# Tuning a minibinder against a Methanosarcina core-binding domain

An aspartate on one of the target's helices sits where the binder's N-terminal loop and helices converge, offering both a negative charge and backbone hydrogen bonding. It belongs to a core-binding (CB) domain-containing protein from an unclassified Methanosarcina, and the binder is a helical miniprotein of 66 residues.

Target sequence, possibly a single domain of the protein: MKTIKEVLLEFLEEQKRDRSPRTYNDYENLVSLFEEYLDNCAFDDLYEEDQELYKEKHKNEQKEYCQIFDLAYIVPLDIEYFLGDYLINDFGGSATFVETSRQFFRKFLPWAYEIDYIDPEHYVELVEVVGGITK

Starting binder: RPRKLYAEYREDRRRFEALARTLPPEELRAVLSEFVEELRGSGPARRRYRAVFERRARELLEEKAQ

Folding the sequences together gives this model.
């Protein structure tokens, strides 16, 4: 099982070959912010069994959410809130940075699906919030 | 999915979008107000869910009003 952090790092390493240094730097920054968001906020929406697992790993191994769980633990709401609220209200990102972040997910999700890191139903649900929304 | 509010969010989105296909904007605004009231008094996860739901719902209202 690969963790969220491991999968995001694998994708970034592949993007390094294909992207300008500026775009790659933006990708590194938004990935760091997305991990920060999940590490700080996703815990409180877990079922009890997973909350206990999180507490154990966090206390005993100093691991965060993205170092404990795999991509199945990212849901559409996480991406929607990150792009629509977290980046704007908490980070203060420009409209351009938010759009770069949206385009990042539009590349990351098909890549992760093609290599079997996310199942087909989960992929469809995630892609909808980055490209299926009318605006 | 391993998140408590995911199934609820999907169902609420589906219900609201179905109503948006049949209801005029004034009635749809009233329905949105009822959904928002049901989400009141929630913890941090539910507050984030409310924020996302309201934003998407208002986008649909704006599209419908055109």
């Amino acid at each position: 099982m690969k963790t969220i952090k491991e999968v995001l790092l694998e994708f970034l390493e592949e993007q390094k070959r294909d992207r300008s240094p500026r775009t790659y730097n933006d990708y590194e920054n938004l990935v760091s912010l997305f991990e920060e968001y999940l590490d700080n906020c996703a815990f409180d929406d877990l079922y009890e069994e997973d909350q206990e697992l999180y507490k154990e790993k966090h206390k005993n191994e100093q691991k965060e959410y993205c170092q404990i769980f795999d991509l199945a633990y990212i849901v559409p709401l996480d991406i929607e809130y990150f792009l629509g609220d977290y980046l704007i209200n908490d980070f203060g990102g420009s409209a351009t940075f938010v759009e770069t972040s949206r385009q990042f997910f539009r590349k990351f999700l098909p890549w992760a699906y093609e290599i079997d890191y996310i199942d087909p139903e989960h992929y469809v649900e995630l892609v909808e919030v980055v490209g299926g929304i009318t605006k | 999915r391993p998140r408590k509010l995911y199934a609820e969010y999907r169902e609420d989105r589906r219900r609201f979008e179905a109503l948006a296909r049949t209801l005029p904007p004034e009635e749809l605004r009233a329905v949105l107000s009822e959904f928002v009231e049901e989400l009141r008094g929630s913890g941090p996860a539910r507050r984030r869910y409310r924020a996302v739901f309201e934003r998407r719902a208002r986008e649909l209202l704006e599209e419908k009003a055109q």

That aspartate, target D45, lies on a surface mixing other acidic residues (D44, D78, E80, D85, E125) with nonpolar ones (V75, P76, L77, I133). Each trial mutated the best binder so far, called the reference, and was compared with it. All structures and binding effects here are computed estimates that only experiments could confirm.

## Trial 1

L5I + R48Q + R55N ranked worse than the starting design. Replacing the binder's two helix 3 arginines removed salt bridges to target D44 and D85. Binder I5 gained contact with target L77, but the lost charge pairing probably outweighed it.

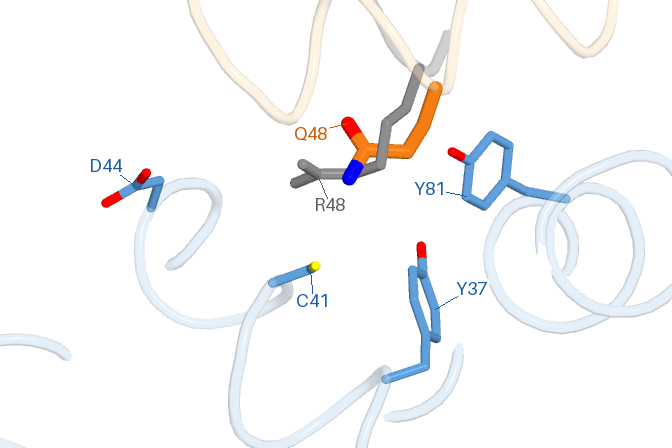
R48Q beside target Y37, C41, D44 and Y81, with the old side chain gray, the new one orange and target residues blue. In every panel, a dashed line is a polar contact in that particular model; the description keeps to bonds found in a majority of the models.

## Trial 2

K4P + Y6E left predicted binding about the same, so the reference was kept. Proline has no backbone NH, and binder P4 lost the hydrogen bonds to target D45 and L46. Binder E6 traded a hydrogen bond to target E125 for one to the L77 backbone.

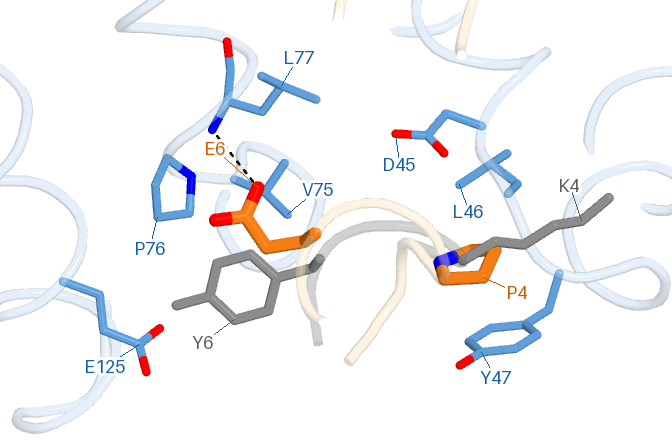
K4P and Y6E with target D45, L46, Y47, V75, P76, L77 and E125.

## Trial 3

With K4H + R55D, the modelled interface deteriorated sharply. Binder H4 kept its backbone bond to target D45 but let go of L46, while binder D55 retained none of the arginine's contacts with target E80, G84 and D85. A carboxylate facing that acidic patch was plausibly repelled.

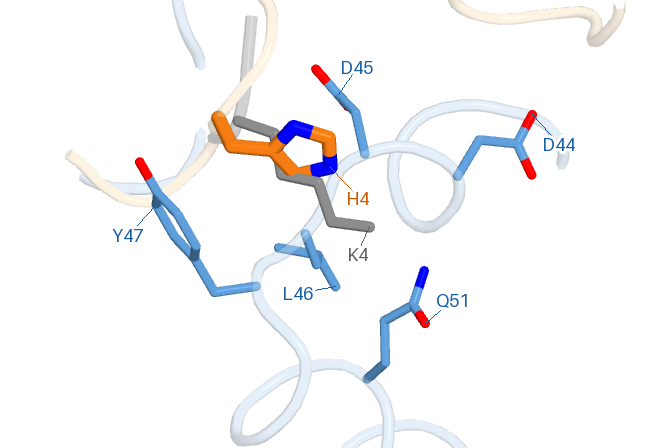
K4H near target D45, L46 and Y47.

## Trial 4

R3H + K4Y + Y6I ranked far worse. The variant could not be placed reliably on the target, so its contacts are unknown. In the reference, binder R3 formed salt bridges with target D45 and D78, which a shorter, mostly neutral histidine would struggle to reproduce.

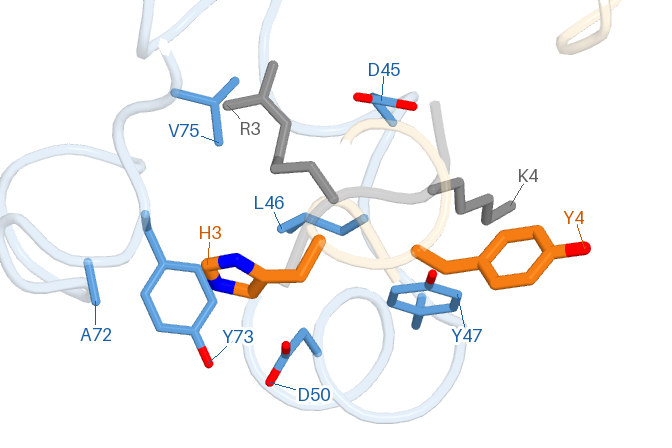
R3H and K4Y laid onto the reference's pose, near target D45, L46, Y47, Y73 and V75.

## Trial 5

P2M + R3F + E63Q made predicted binding much weaker. Binder M2 still lay against target A72 and Y73, while binder Q63 lost touch with target K135. The likeliest cost was at binder position 3, where phenylalanine could pack but could neither pair with target D45 and D78 nor hydrogen-bond to Y65 and Y73.

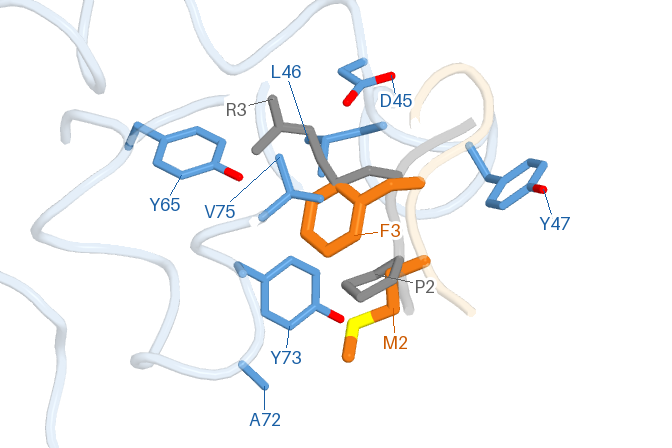
R3F and P2M among target D45, L46, Y65, A72, Y73 and V75.

## Trial 6

R3Q + K4M was computed to be strongly unfavorable. Binder Q3 preserved the hydrogen bond to target Y65 but not the salt bridges, and binder residues 4 and 5 lost their backbone bonds to target D45. Polarity without charge apparently could not hold this loop in place.

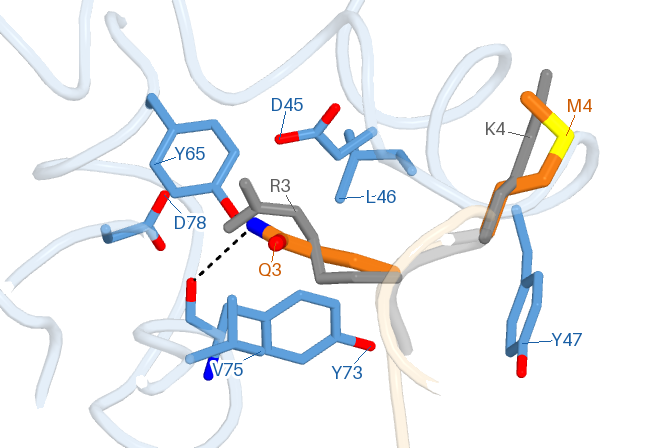
R3Q and K4M with target D45, Y47, Y65 and D78.

## Trial 7

R1P + K4V + V52A ranked worse. Binder P1 gave up salt bridges to target D119 and E125, and binder V4 lost contact with target L46. On the binder's helix 3, the small A52 only grazed target L77 and E80. Losses of both charge and packing may have contributed.

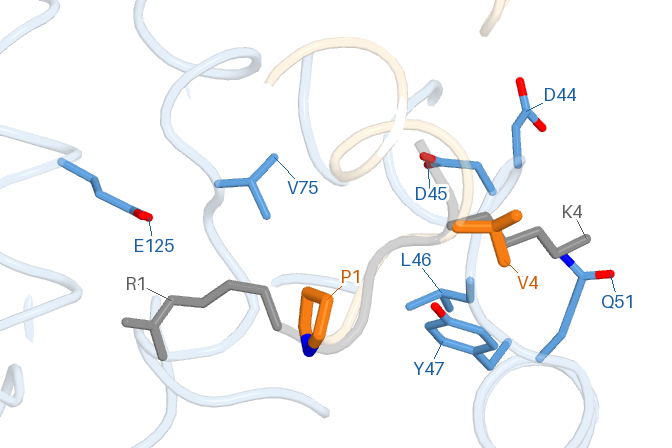
K4V and R1P with target D45, L46, Y47 and E125.

## Trial 8

After K4R + R48E, predicted binding was weaker. Binder R4 kept the lysine's contacts and added a hydrogen bond to the target's D44 backbone. Suspicion therefore falls on binder E48, which hydrogen-bonded to target Y37 but lost the D44 salt bridge and the bond to the C41 backbone.

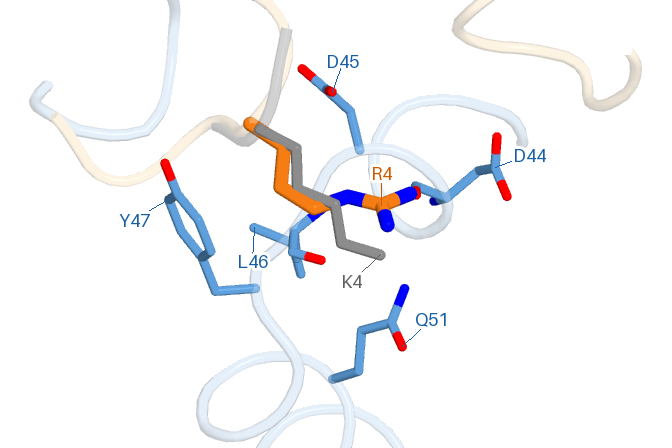
K4R beside target D44, D45, L46 and Y47.

## Trial 9

K4R + L5F + R48F ranked far worse. No trustworthy binding arrangement emerged, so contacts cannot explain the result. Bulky rings near target D44 and D45 may have been hard to accommodate.

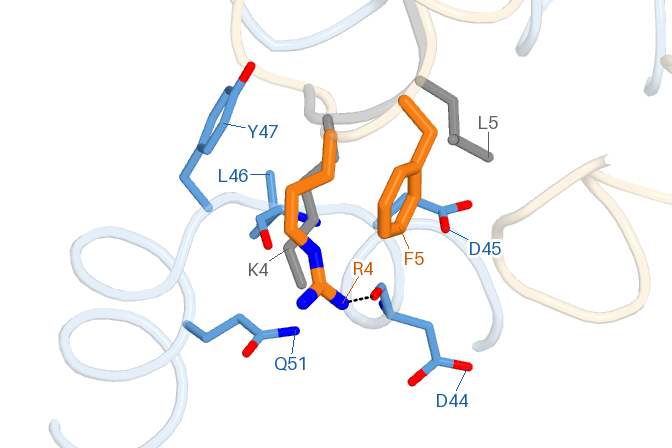
K4R and L5F near target D44, D45, L46 and Y47.

## Trial 10

With Y6E + R56L, the modelled interface improved greatly, and this variant became the reference. Binder L56 rested on target I133 as the arginine had, and leucine is a more natural partner for that nonpolar side chain. Elsewhere, binder Y9, P44 and Y49 gained packing against target P76, D44 and L77, respectively.

Binder E6 sat close to the like-charged target E125, hardly an obvious benefit. Since Y6E also appeared in the neutral trial 2, R56L is the likelier contributor, though neither mutation was tested alone.

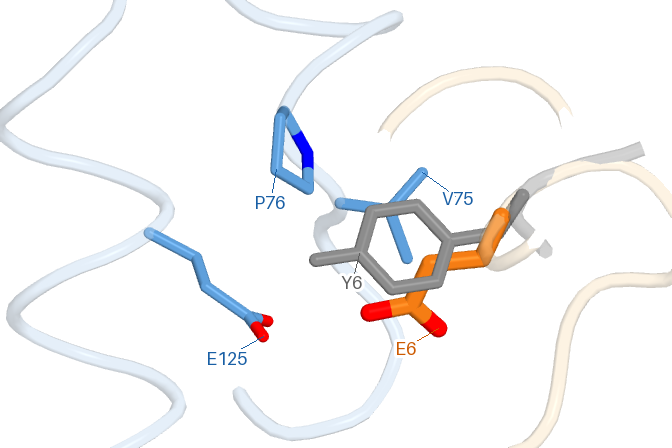
Y6E with target V75, P76 and E125.

## Trial 11

E17F + V52L ranked level with the new reference and was not carried forward. Binder F17 reached target I133, but binder L52 lost target L77, and binder R55 lost its hydrogen bonds to the target backbone at E80 and G84. Gains and losses may have cancelled.

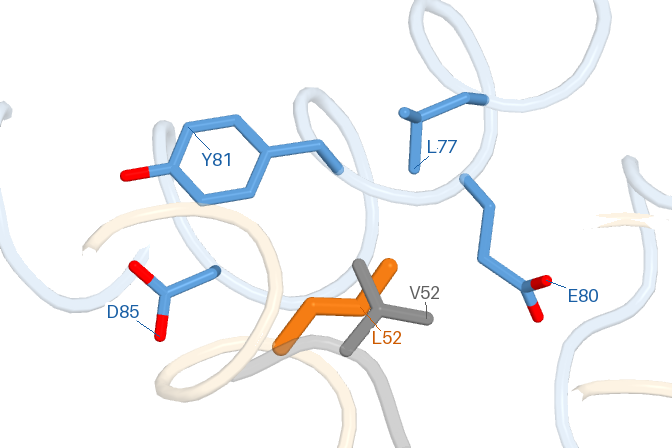
V52L beside target L77, E80, Y81 and D85.

## Trial 12

R10K + A20E + P44L was computed to be unfavorable. Binder K10 kept the salt bridge to target E125 without the arginine's packing, and binder L44 merely brushed target D44. Binder E20 made no lasting contact. Losing a proline near the start of helix 3, or adding negative charge, may have mattered.

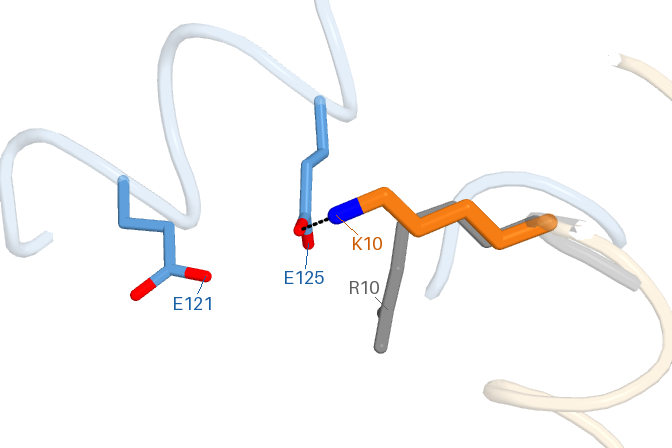
R10K near target E121 and E125.

## Trial 13

L5I + P44Q weakened predicted binding. As in trial 1, binder I5 reached target L77 without an overall gain, while binder Q44 scarcely met target D44. Both replacements of binder P44 thus loosened that contact, hinting that the compact, rigid proline suited the spot.

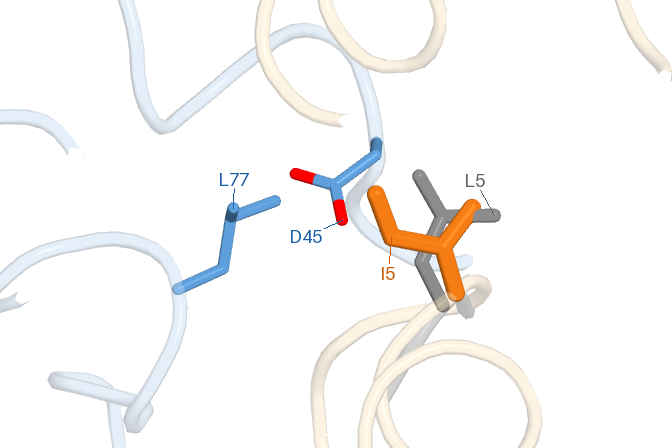
L5I with target D45 and L77.

## Trial 14

R3F + Y49L ranked far worse. Binder L49 maintained the packing on target L77, whereas binder F3 again forfeited the salt bridges to target D45 and D78 and the hydrogen bonds to Y65 and Y73. Together with trial 5, this implicates the loss of arginine.

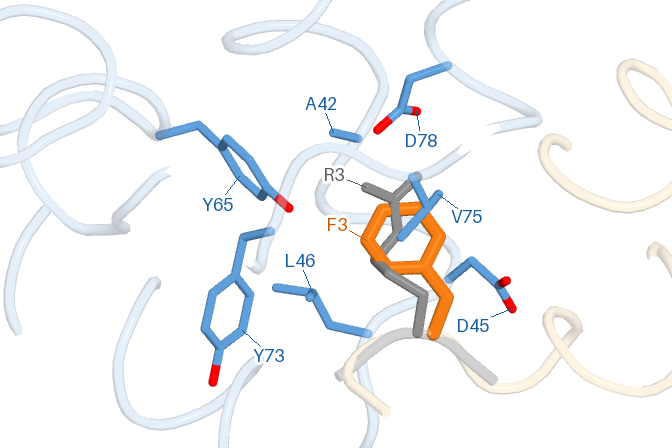
R3F among target D45, Y65, Y73, V75 and D78.

## Trial 15

Under R48V + Y49V, the modelled interface deteriorated. Both valines touched target L77, but binder V48 could not replace the arginine's polar bonds to target C41 and D44. Binder L56 also came away from target I133. Nonpolar contact at position 48 seemingly did not compensate.

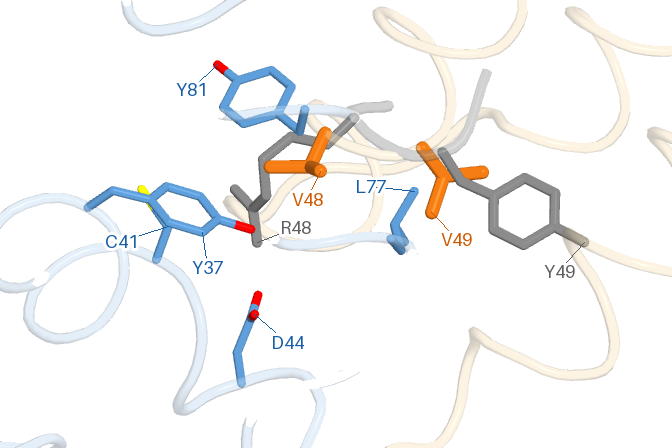
R48V and Y49V with target Y37, C41, D44, L77 and Y81.

## Trial 16

R10L + F16M + Y49L gave stronger predicted binding and became the reference. Binder L10 surrendered the salt bridge to target E125 but still packed there and also reached P76. Binder L49 stayed on target L77, and binder M16, like the phenylalanine before it, only skimmed target I133. The binder's K4 and L5 regained hydrogen bonds around target D45.

Better nonpolar coverage of target P76 is a plausible explanation, though no mutation was isolated. The presence of Y49L here further implicates R3F in trial 14.

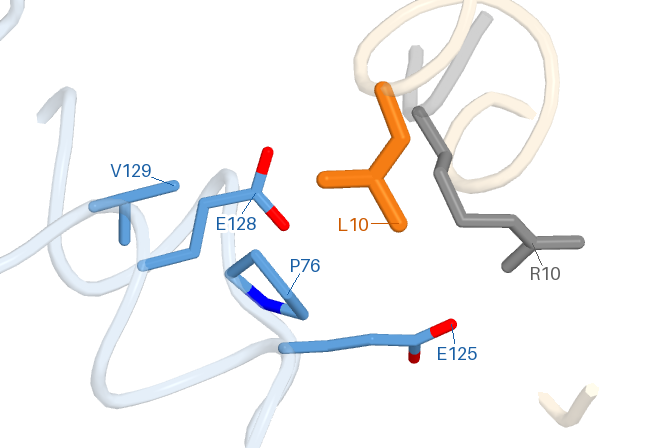
R10L beside target P76, E125, E128 and V129.

## The resulting design

The best design came from trial 16 and carried Y6E + R10L + F16M + Y49L + R56L. It ranked far better than the start, with a confidently predicted interface.

Final binder: RPRKLEAEYLEDRRRMEALARTLPPEELRAVLSEFVEELRGSGPARRRLRAVFERLARELLEEKAQ

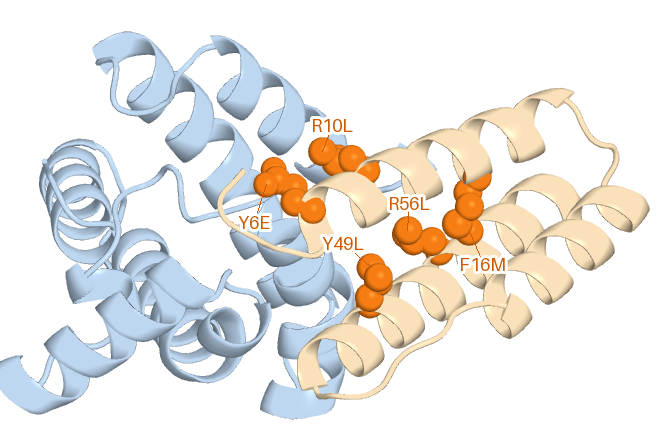
The final complex, with the target pale blue, the binder pale orange and side chains that differ from the start as orange spheres.

## What this target wants from a binder

The predictions favor arginine at binder position 3 above all, pairing with target D45 and D78 and hydrogen-bonding to Y65 and the Y73 backbone. Every variant lacking it ranked far worse. Next to it, the backbone of binder residues 4 and 5 grips target D45. Arginine also appears preferred at binder position 48, against target C41 and Y81, and at binder position 55, against target E80, G84 and D85.

Between these anchors, the predictions favor medium-sized aliphatic side chains: binder L10 on target P76, binder L49 and V52 on target L77, and binder L56 on target I133. Binder P44 seems worth keeping. Binder Y9 and R13 engage target E80 but were never varied.

The models argue against replacing the anchoring arginines with neutral or acidic residues, even where the replacement still packs. Because mutations always came in groups, each of these single-position preferences remains an inference.